The target is the bacterial toxin MazF.

Target sequence: MKEGNIILTPIPQANGEIKNRPALILKEMPKYQAFLVCGISTQLKQYISNFDEIVSPNNDDFESSGLVSQSVIRLSFLTVITRNSIIGSIGAISTERHQRLLNNLSQYLVQSRK

Starting binder sequence: MSFGRGLAFLADLLRNSPAARKNPELREEYVEVAEKYRAGGFKSDDEYQDAVTAILEKIFKLARQ

Co-folded model of the target and the binder:
């Protein structure tokens, strides 16, 4: 499992159910085979401009991503999972998209309080 | 006529998977999903995603045996 991989893993849904869904590995944590991941959704209304990214069928990395339809990579839907919870890898996003997403998240996290 | 890109990935995974060679029902399930997708038979992208995910889960589970 590598950073930028799209994986299947159990993800809590808004209704409280846990369901196997695509997620993006943003970063490997320093120890314990743990990964910072964010959720991926087909609900395009969940897109947050200047923060999230949409992977569309006409994007160069859609085929390699393993995604089946246009999807939002949701940077506000974060969790840390262990390697043992990962069902498998279905693909990867481009290096350029991965770096943009990390930049967007990190810039948000370091903003002044309030 | 091209399949949806998610179905192309699944077809490649089934072609390259020892699990698919031992489990012909996975190929039948793929054909059903591909035919339904081609006919516009999924009512939402979530339904389509769920159908593809079900096949992937089976492949990954069998690959661990």
């Amino acid at each position: 499992m590598k950073e930028g991989n799209i994986i299947l893993t159990p993800i809590p849904q808004a209704n409280g159910e846990i369901k196997n869904r695509p997620a993006l590995i943003l970063k490997e944590m320093p120890k314990y085979q743990a990964f910072l991941v964010c959720g991926i959704s087909t609900q395009l209304k969940q897109y947050i401009s200047n923060f999230d990214e949409i992977v569309s069928p006409n994007n160069d990395d859609f085929e390699s991503s393993g995604l089946v339809s246009q999807s939002v990579i949701r940077l506000s839907f974060l969790t840390v999972i262990t390697r043992n919870s990962i069902i498998g890898s279905i693909g990867a996003i481009s290096t350029e998209r991965h770096q943009r997403l990390l930049n967007n998240l990190s810039q948000y996290l370091v903003q002044s309080r309030k | 006529m091209s399949f949806g890109r998610g179905l192309a990935f699944l077809a490649d995974l089934l072609r390259n998977s020892p699990a698919a060679r031992k489990n012909p029902e996975l190929r039948e399930e793929y054909v059903e999903v591909a035919e339904k997708y081609r006919a516009g038979g999924f009512k939402s992208d979530d339904e389509y995603q769920d159908a593809v995910t079900a096949i992937l889960e089976k492949i990954f589970k069998l690959a661990r045996q």

All structures here are modeled, and the effects on binding are estimates that no experiment has tested.

## Phe60→Asn

What happens when Phe60→Asn puts a small polar side chain on the binder's fourth helix?

Result: Predicted binding is far weaker. Phe60 rests against the target's Leu8, Ile87, Gly88 and Ile90, whereas the mutant cannot be placed reliably on MazF. Asparagine is probably too small and polar for this hydrophobic patch.

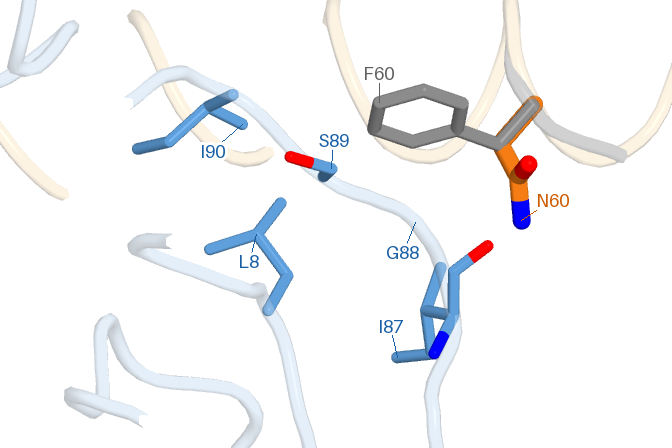
Phe60→Asn laid onto the starting pose, with the old side chain gray, the new one orange, and target residues Leu8 and Ile87 through Ile90 blue. In every panel, a dashed line is a polar contact in that particular model; the text counts only contacts that most of the models share.

## Phe60→Glu

How does the longer, charged side chain of Phe60→Glu fare?

Result: This mutant is also a far poorer predicted binder, with no dependable bound arrangement. Burying a charge where the ring meets leucine and isoleucines is likely costly.

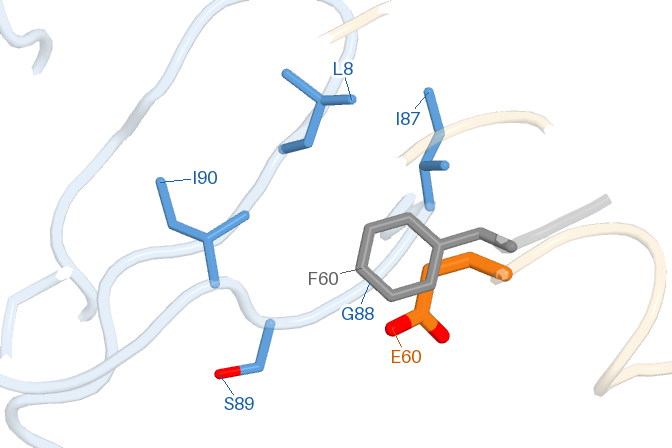
Phe60→Glu beside target residues Leu8 and Ile87 through Ile90.

## Gln49→Ile and Leu56→Val

What follows from pairing Gln49→Ile with Leu56→Val in the same helix?

Result: Computed binding drops sharply. In the starting design, Gln49 meets the target's Pro22 and Val68, and Leu56 its Leu8 and Ile90. The mutant's placement is uncertain. Both new residues branch near the backbone, which can strain a helix, but neither can be singled out.

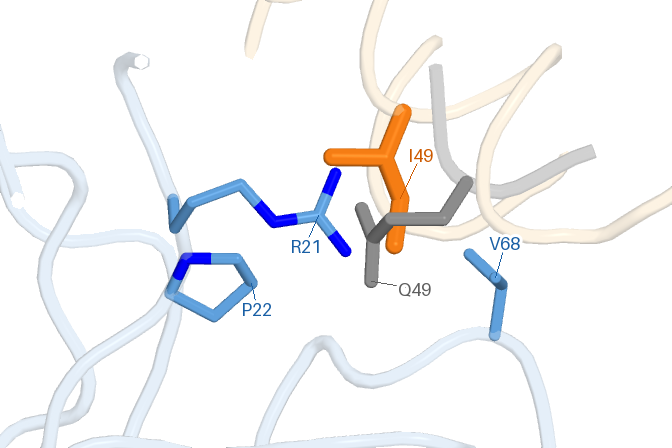
Gln49→Ile with target residues Arg21, Pro22 and Val68.

## Arg27→Tyr

Does Arg27→Tyr, in the binder's third helix, make a difference?

Result: Predicted binding is about the same. Neither side chain keeps contact with MazF. A hydrogen bond from binder Arg5 to the backbone of target Pro57 disappears without evident cost.

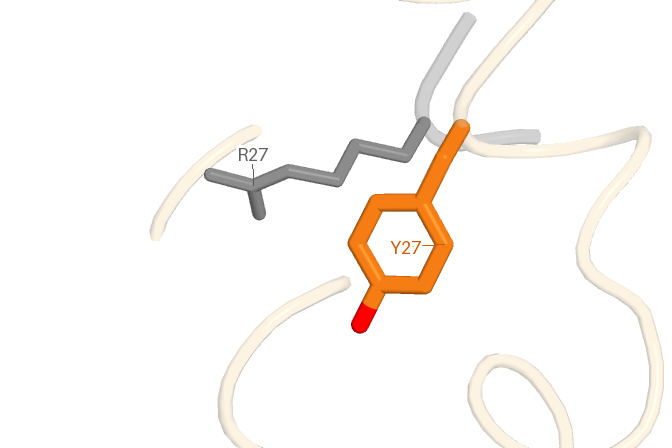
Arg27→Tyr, with no target residue near enough to show.

## Tyr37→Phe

What about removing a hydroxyl from that helix with Tyr37→Phe?

Result: Computed binding hardly moves, plausibly because neither ring steadily touches the target. The starting design remains the template for further mutations.

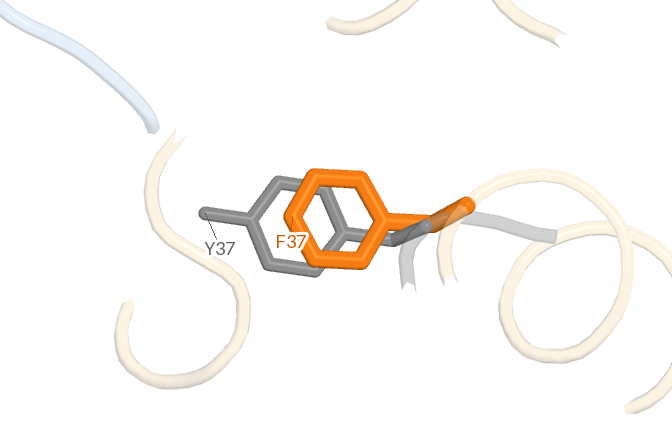
Tyr37→Phe, with no target residue in range.

## Thr53→Ile and Leu56→Tyr

How do Thr53→Ile and Leu56→Tyr act together on the fourth helix?

Result: The mutant is predicted to bind far better and becomes the template. Thr53 touches only target Leu8, while Ile53 also reaches Arg21 and Pro22. Tyr56 keeps leucine's partners, target Leu8 and Ile90, but offers them a broad ring. Fuller nonpolar packing may explain the gain, though each mutation's share is unknown.

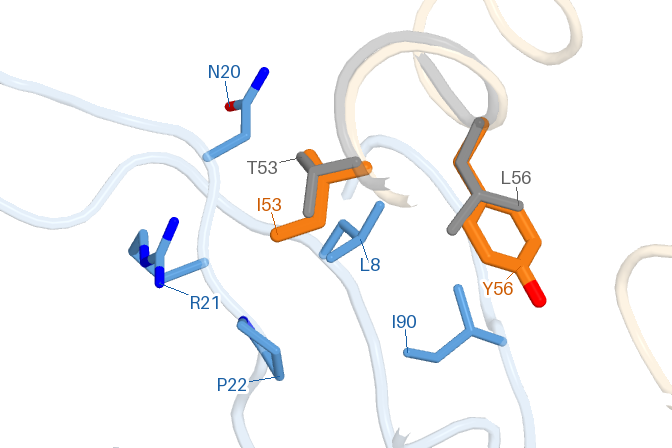
Thr53→Ile and Leu56→Tyr among target residues Leu8, Asn20, Arg21, Pro22 and Ile90.

## Arg5→Phe and Tyr56→Leu

What if Arg5→Phe in the first helix accompanies the reversal Tyr56→Leu?

Result: The pair is disfavored by the calculation. Phe5 settles against target Pro57 and Phe62, which Arg5 only grazes along with Glu63. Leu56 keeps target Leu8 but loses Ile90. That loss may outweigh the new packing, although removing arginine's charge could also matter.

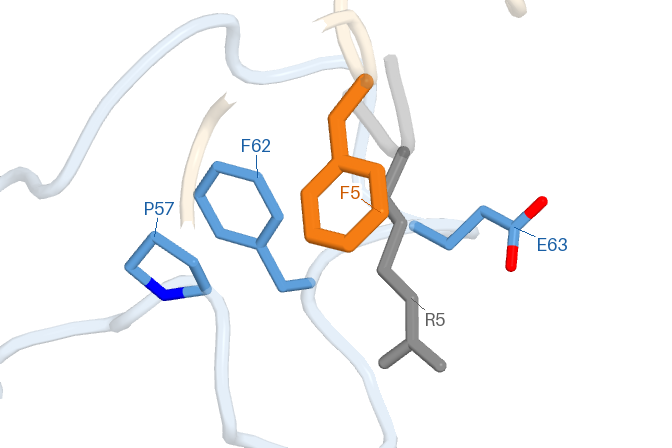
Arg5→Phe near target residues Pro57, Phe62 and Glu63.

## Asp45→Pro

What does Asp45→Pro do early in the fourth helix?

Result: Predicted binding is essentially unchanged, and the template keeps Asp45. Aspartate touches the target's Thr42 and Ser69, proline only Thr42. Helices often tolerate proline near their start, which may apply here.

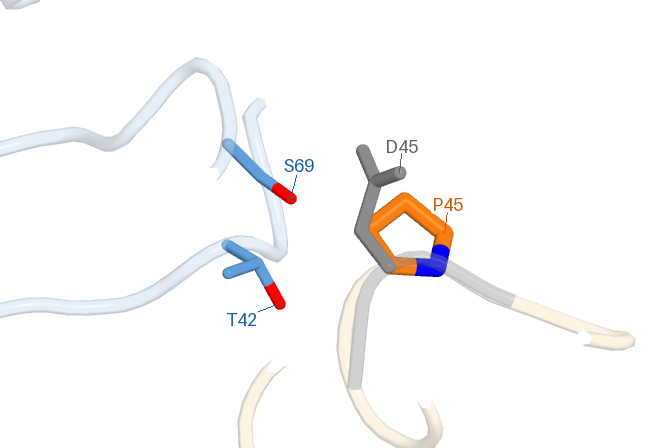
Asp45→Pro with target residues Thr42 and Ser69.

## Tyr56→Ile

How does Tyr56→Ile, trading a ring for a branched chain, compare?

Result: Computed binding falls steeply. Both residues contact target Leu8 and Ile90, and binder Arg5 even gains packing against target Glu63, so the contacts alone do not explain it. Tyrosine may cover the patch more fully.

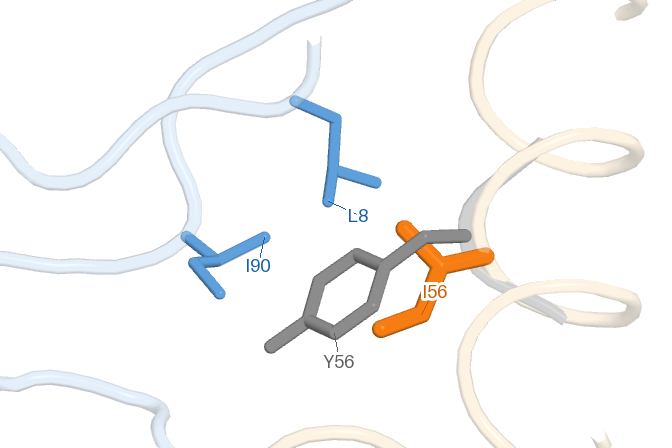
Tyr56→Ile against target residues Leu8 and Ile90.

## Asp45→Glu and Tyr48→Arg

What comes of combining Asp45→Glu and Tyr48→Arg on the fourth helix?

Result: This is a poorer predicted binder. Glu45 retains target Ser69 but loses Thr42. Arg48 hydrogen-bonds to Ser69 but gives up tyrosine's packing on target Val68. Either loss could be responsible.

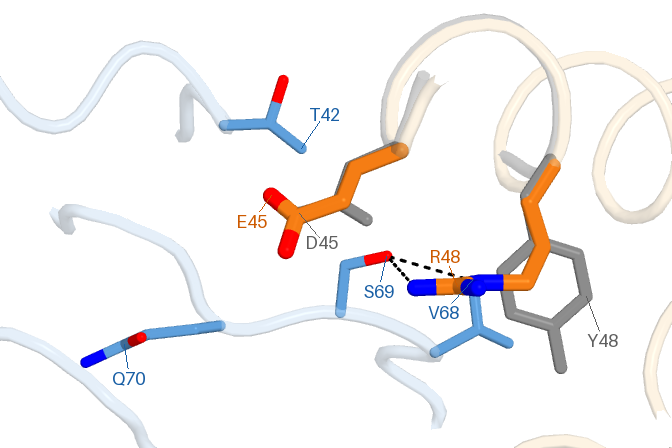
Asp45→Glu and Tyr48→Arg with target residues Thr42, Val68, Ser69 and Gln70.

## Gly6→Gln

What happens when Gly6→Gln adds a side chain to the first helix?

Result: Predicted binding is much weaker. Gly6 lightly brushes the target's Phe62, Gly66, Leu67 and Val68. Glutamine presses against them and hydrogen-bonds to the target backbone at Phe62, Glu63 and Leu67. Added contacts need not help: fitting a side chain here may disturb the close approach of the helix.

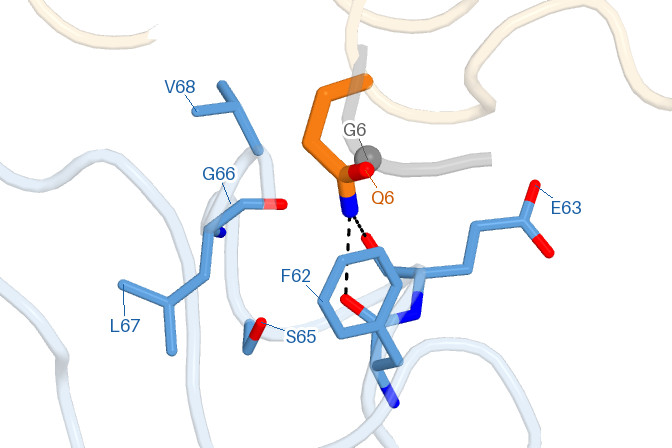
Gly6→Gln amid target residues Phe62, Glu63 and Ser65 through Val68.

## Gly6→Trp

Does the aromatic mutation Gly6→Trp behave differently?

Result: It too is strongly disfavored by the calculation. Of glycine's target neighbors, tryptophan contacts only Val68. Binder Arg5 gains a salt bridge to target Glu63, but that apparently cannot offset bulk in a tight space.

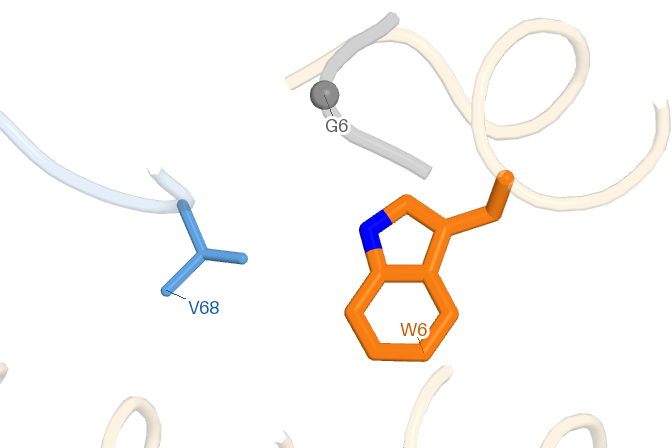
Gly6→Trp near target Val68, with the template laid onto the mutant's pose.

## Gly4→Asn

And Gly4→Asn, in the binder loop just before that helix?

Result: Computed binding goes up, and this mutant becomes the template. Gly4 has no lasting target contact, whereas Asn4 hydrogen-bonds to the backbone of target Val68. Binder Arg5 also gains packing and a salt bridge with target Glu63. Together these may anchor this end of the binder.

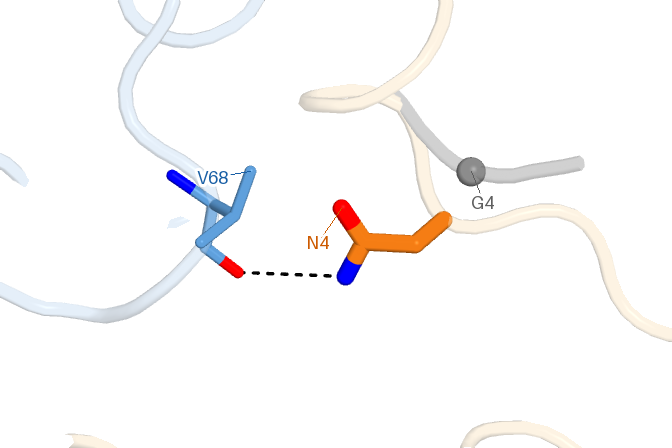
Gly4→Asn beside target Val68.

## Tyr48→Arg

What does Tyr48→Arg do on its own?

Result: The mutant is predicted to bind worse. Arginine replaces packing on target Val68 with hydrogen bonds to that residue's backbone and to Ser69. Meanwhile, binder Asn4 loses its bond to Val68, and binder Asp46 its salt bridge to target Arg21. The ring probably suits valine's nonpolar side chain better, and arginine may also compete with Asn4.

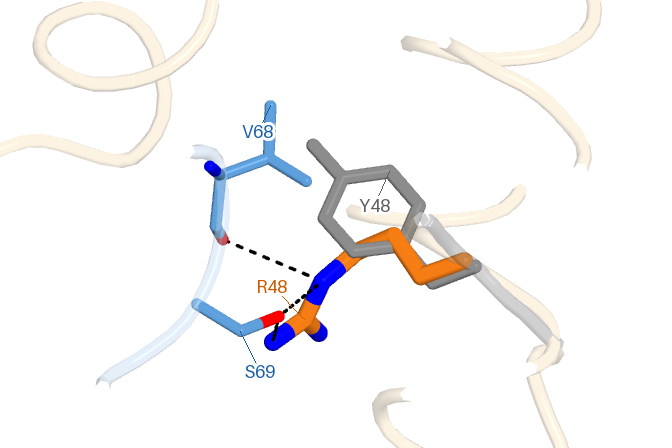
Tyr48→Arg with target residues Val68 and Ser69.

## Gly6→Met and Leu13→Lys

How does the first helix respond to Gly6→Met with Leu13→Lys?

Result: Predicted binding is far weaker. Met6 holds none of glycine's light contacts, while Lys13 skims target Ser89 and Ile90, where Leu13 has no steady partner. Binder Asn4 and Arg5 lose their hydrogen bonds to the target backbone, and Arg5 its packing on target Glu63, suggesting a displaced helix.

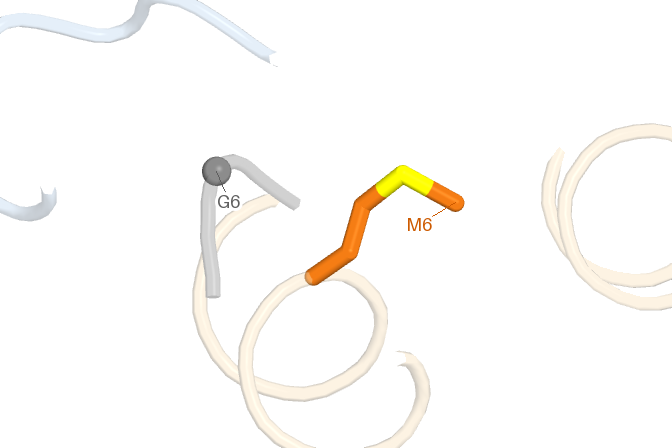
Gly6→Met in the double mutant, with the template laid onto the new pose and no target residue close enough to draw.

## Gly6→Met

What is the effect of Gly6→Met alone?

Result: Computed binding again falls a long way, so Lys13 is not needed for a large loss. Met6 contacts only target Val68. Binder Asn4 loses its hydrogen bond there, and binder Ala8 loses contact with target Glu63. As with glutamine and tryptophan, lack of room is the likely cause.

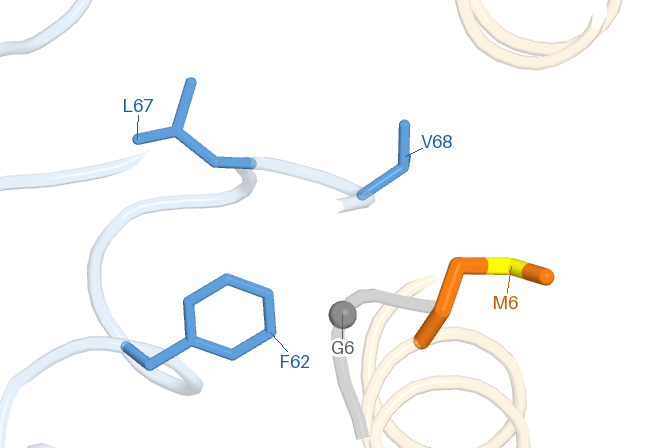
Gly6→Met with target residues Phe62, Leu67 and Val68.

## What MazF wants from a binder

The best design carries Gly4→Asn, Thr53→Ile and Leu56→Tyr. Its interface is modeled with confidence, and it is predicted to bind far better than the start.

Final binder sequence: MSFNRGLAFLADLLRNSPAARKNPELREEYVEVAEKYRAGGFKSDDEYQDAVIAIYEKIFKLARQ

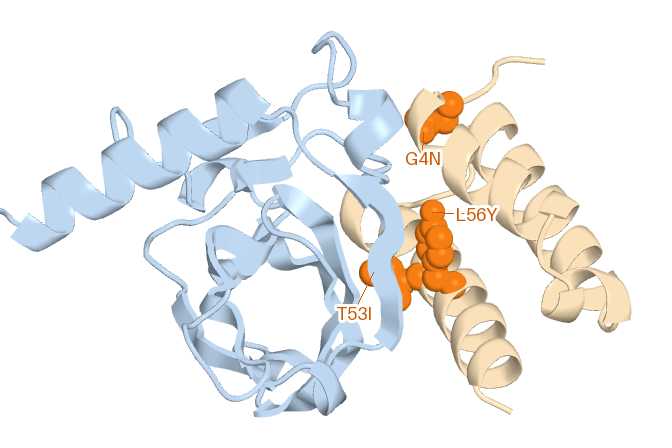
The final complex, with MazF pale blue, the binder pale orange and the mutated side chains as orange spheres.

The predictions favor a substantial nonpolar face on the binder's fourth helix: Ile53 together with aromatic rings at 56 and 60, covering the target strands around Leu8, Pro22, Ile87 and Ile90. They also favor Tyr48 against target Val68. Nearby, binder Asp46 and Asp50 form salt bridges with target Arg21, and Asp50 with Lys19, while binder Glu57 and Arg64 hydrogen-bond to target Asn20 and the Ile87 backbone, respectively. No mutant probes these charged positions directly.

Around the first helix, the calculations prefer a hydrogen-bonding asparagine at binder position 4 and glycine at 6, where the target lies close. They disfavor long or bulky side chains at 6, polar replacements at 60, isoleucine at 56 and arginine at 48. The single mutations tried at 27, 37 and 45 make little predicted difference.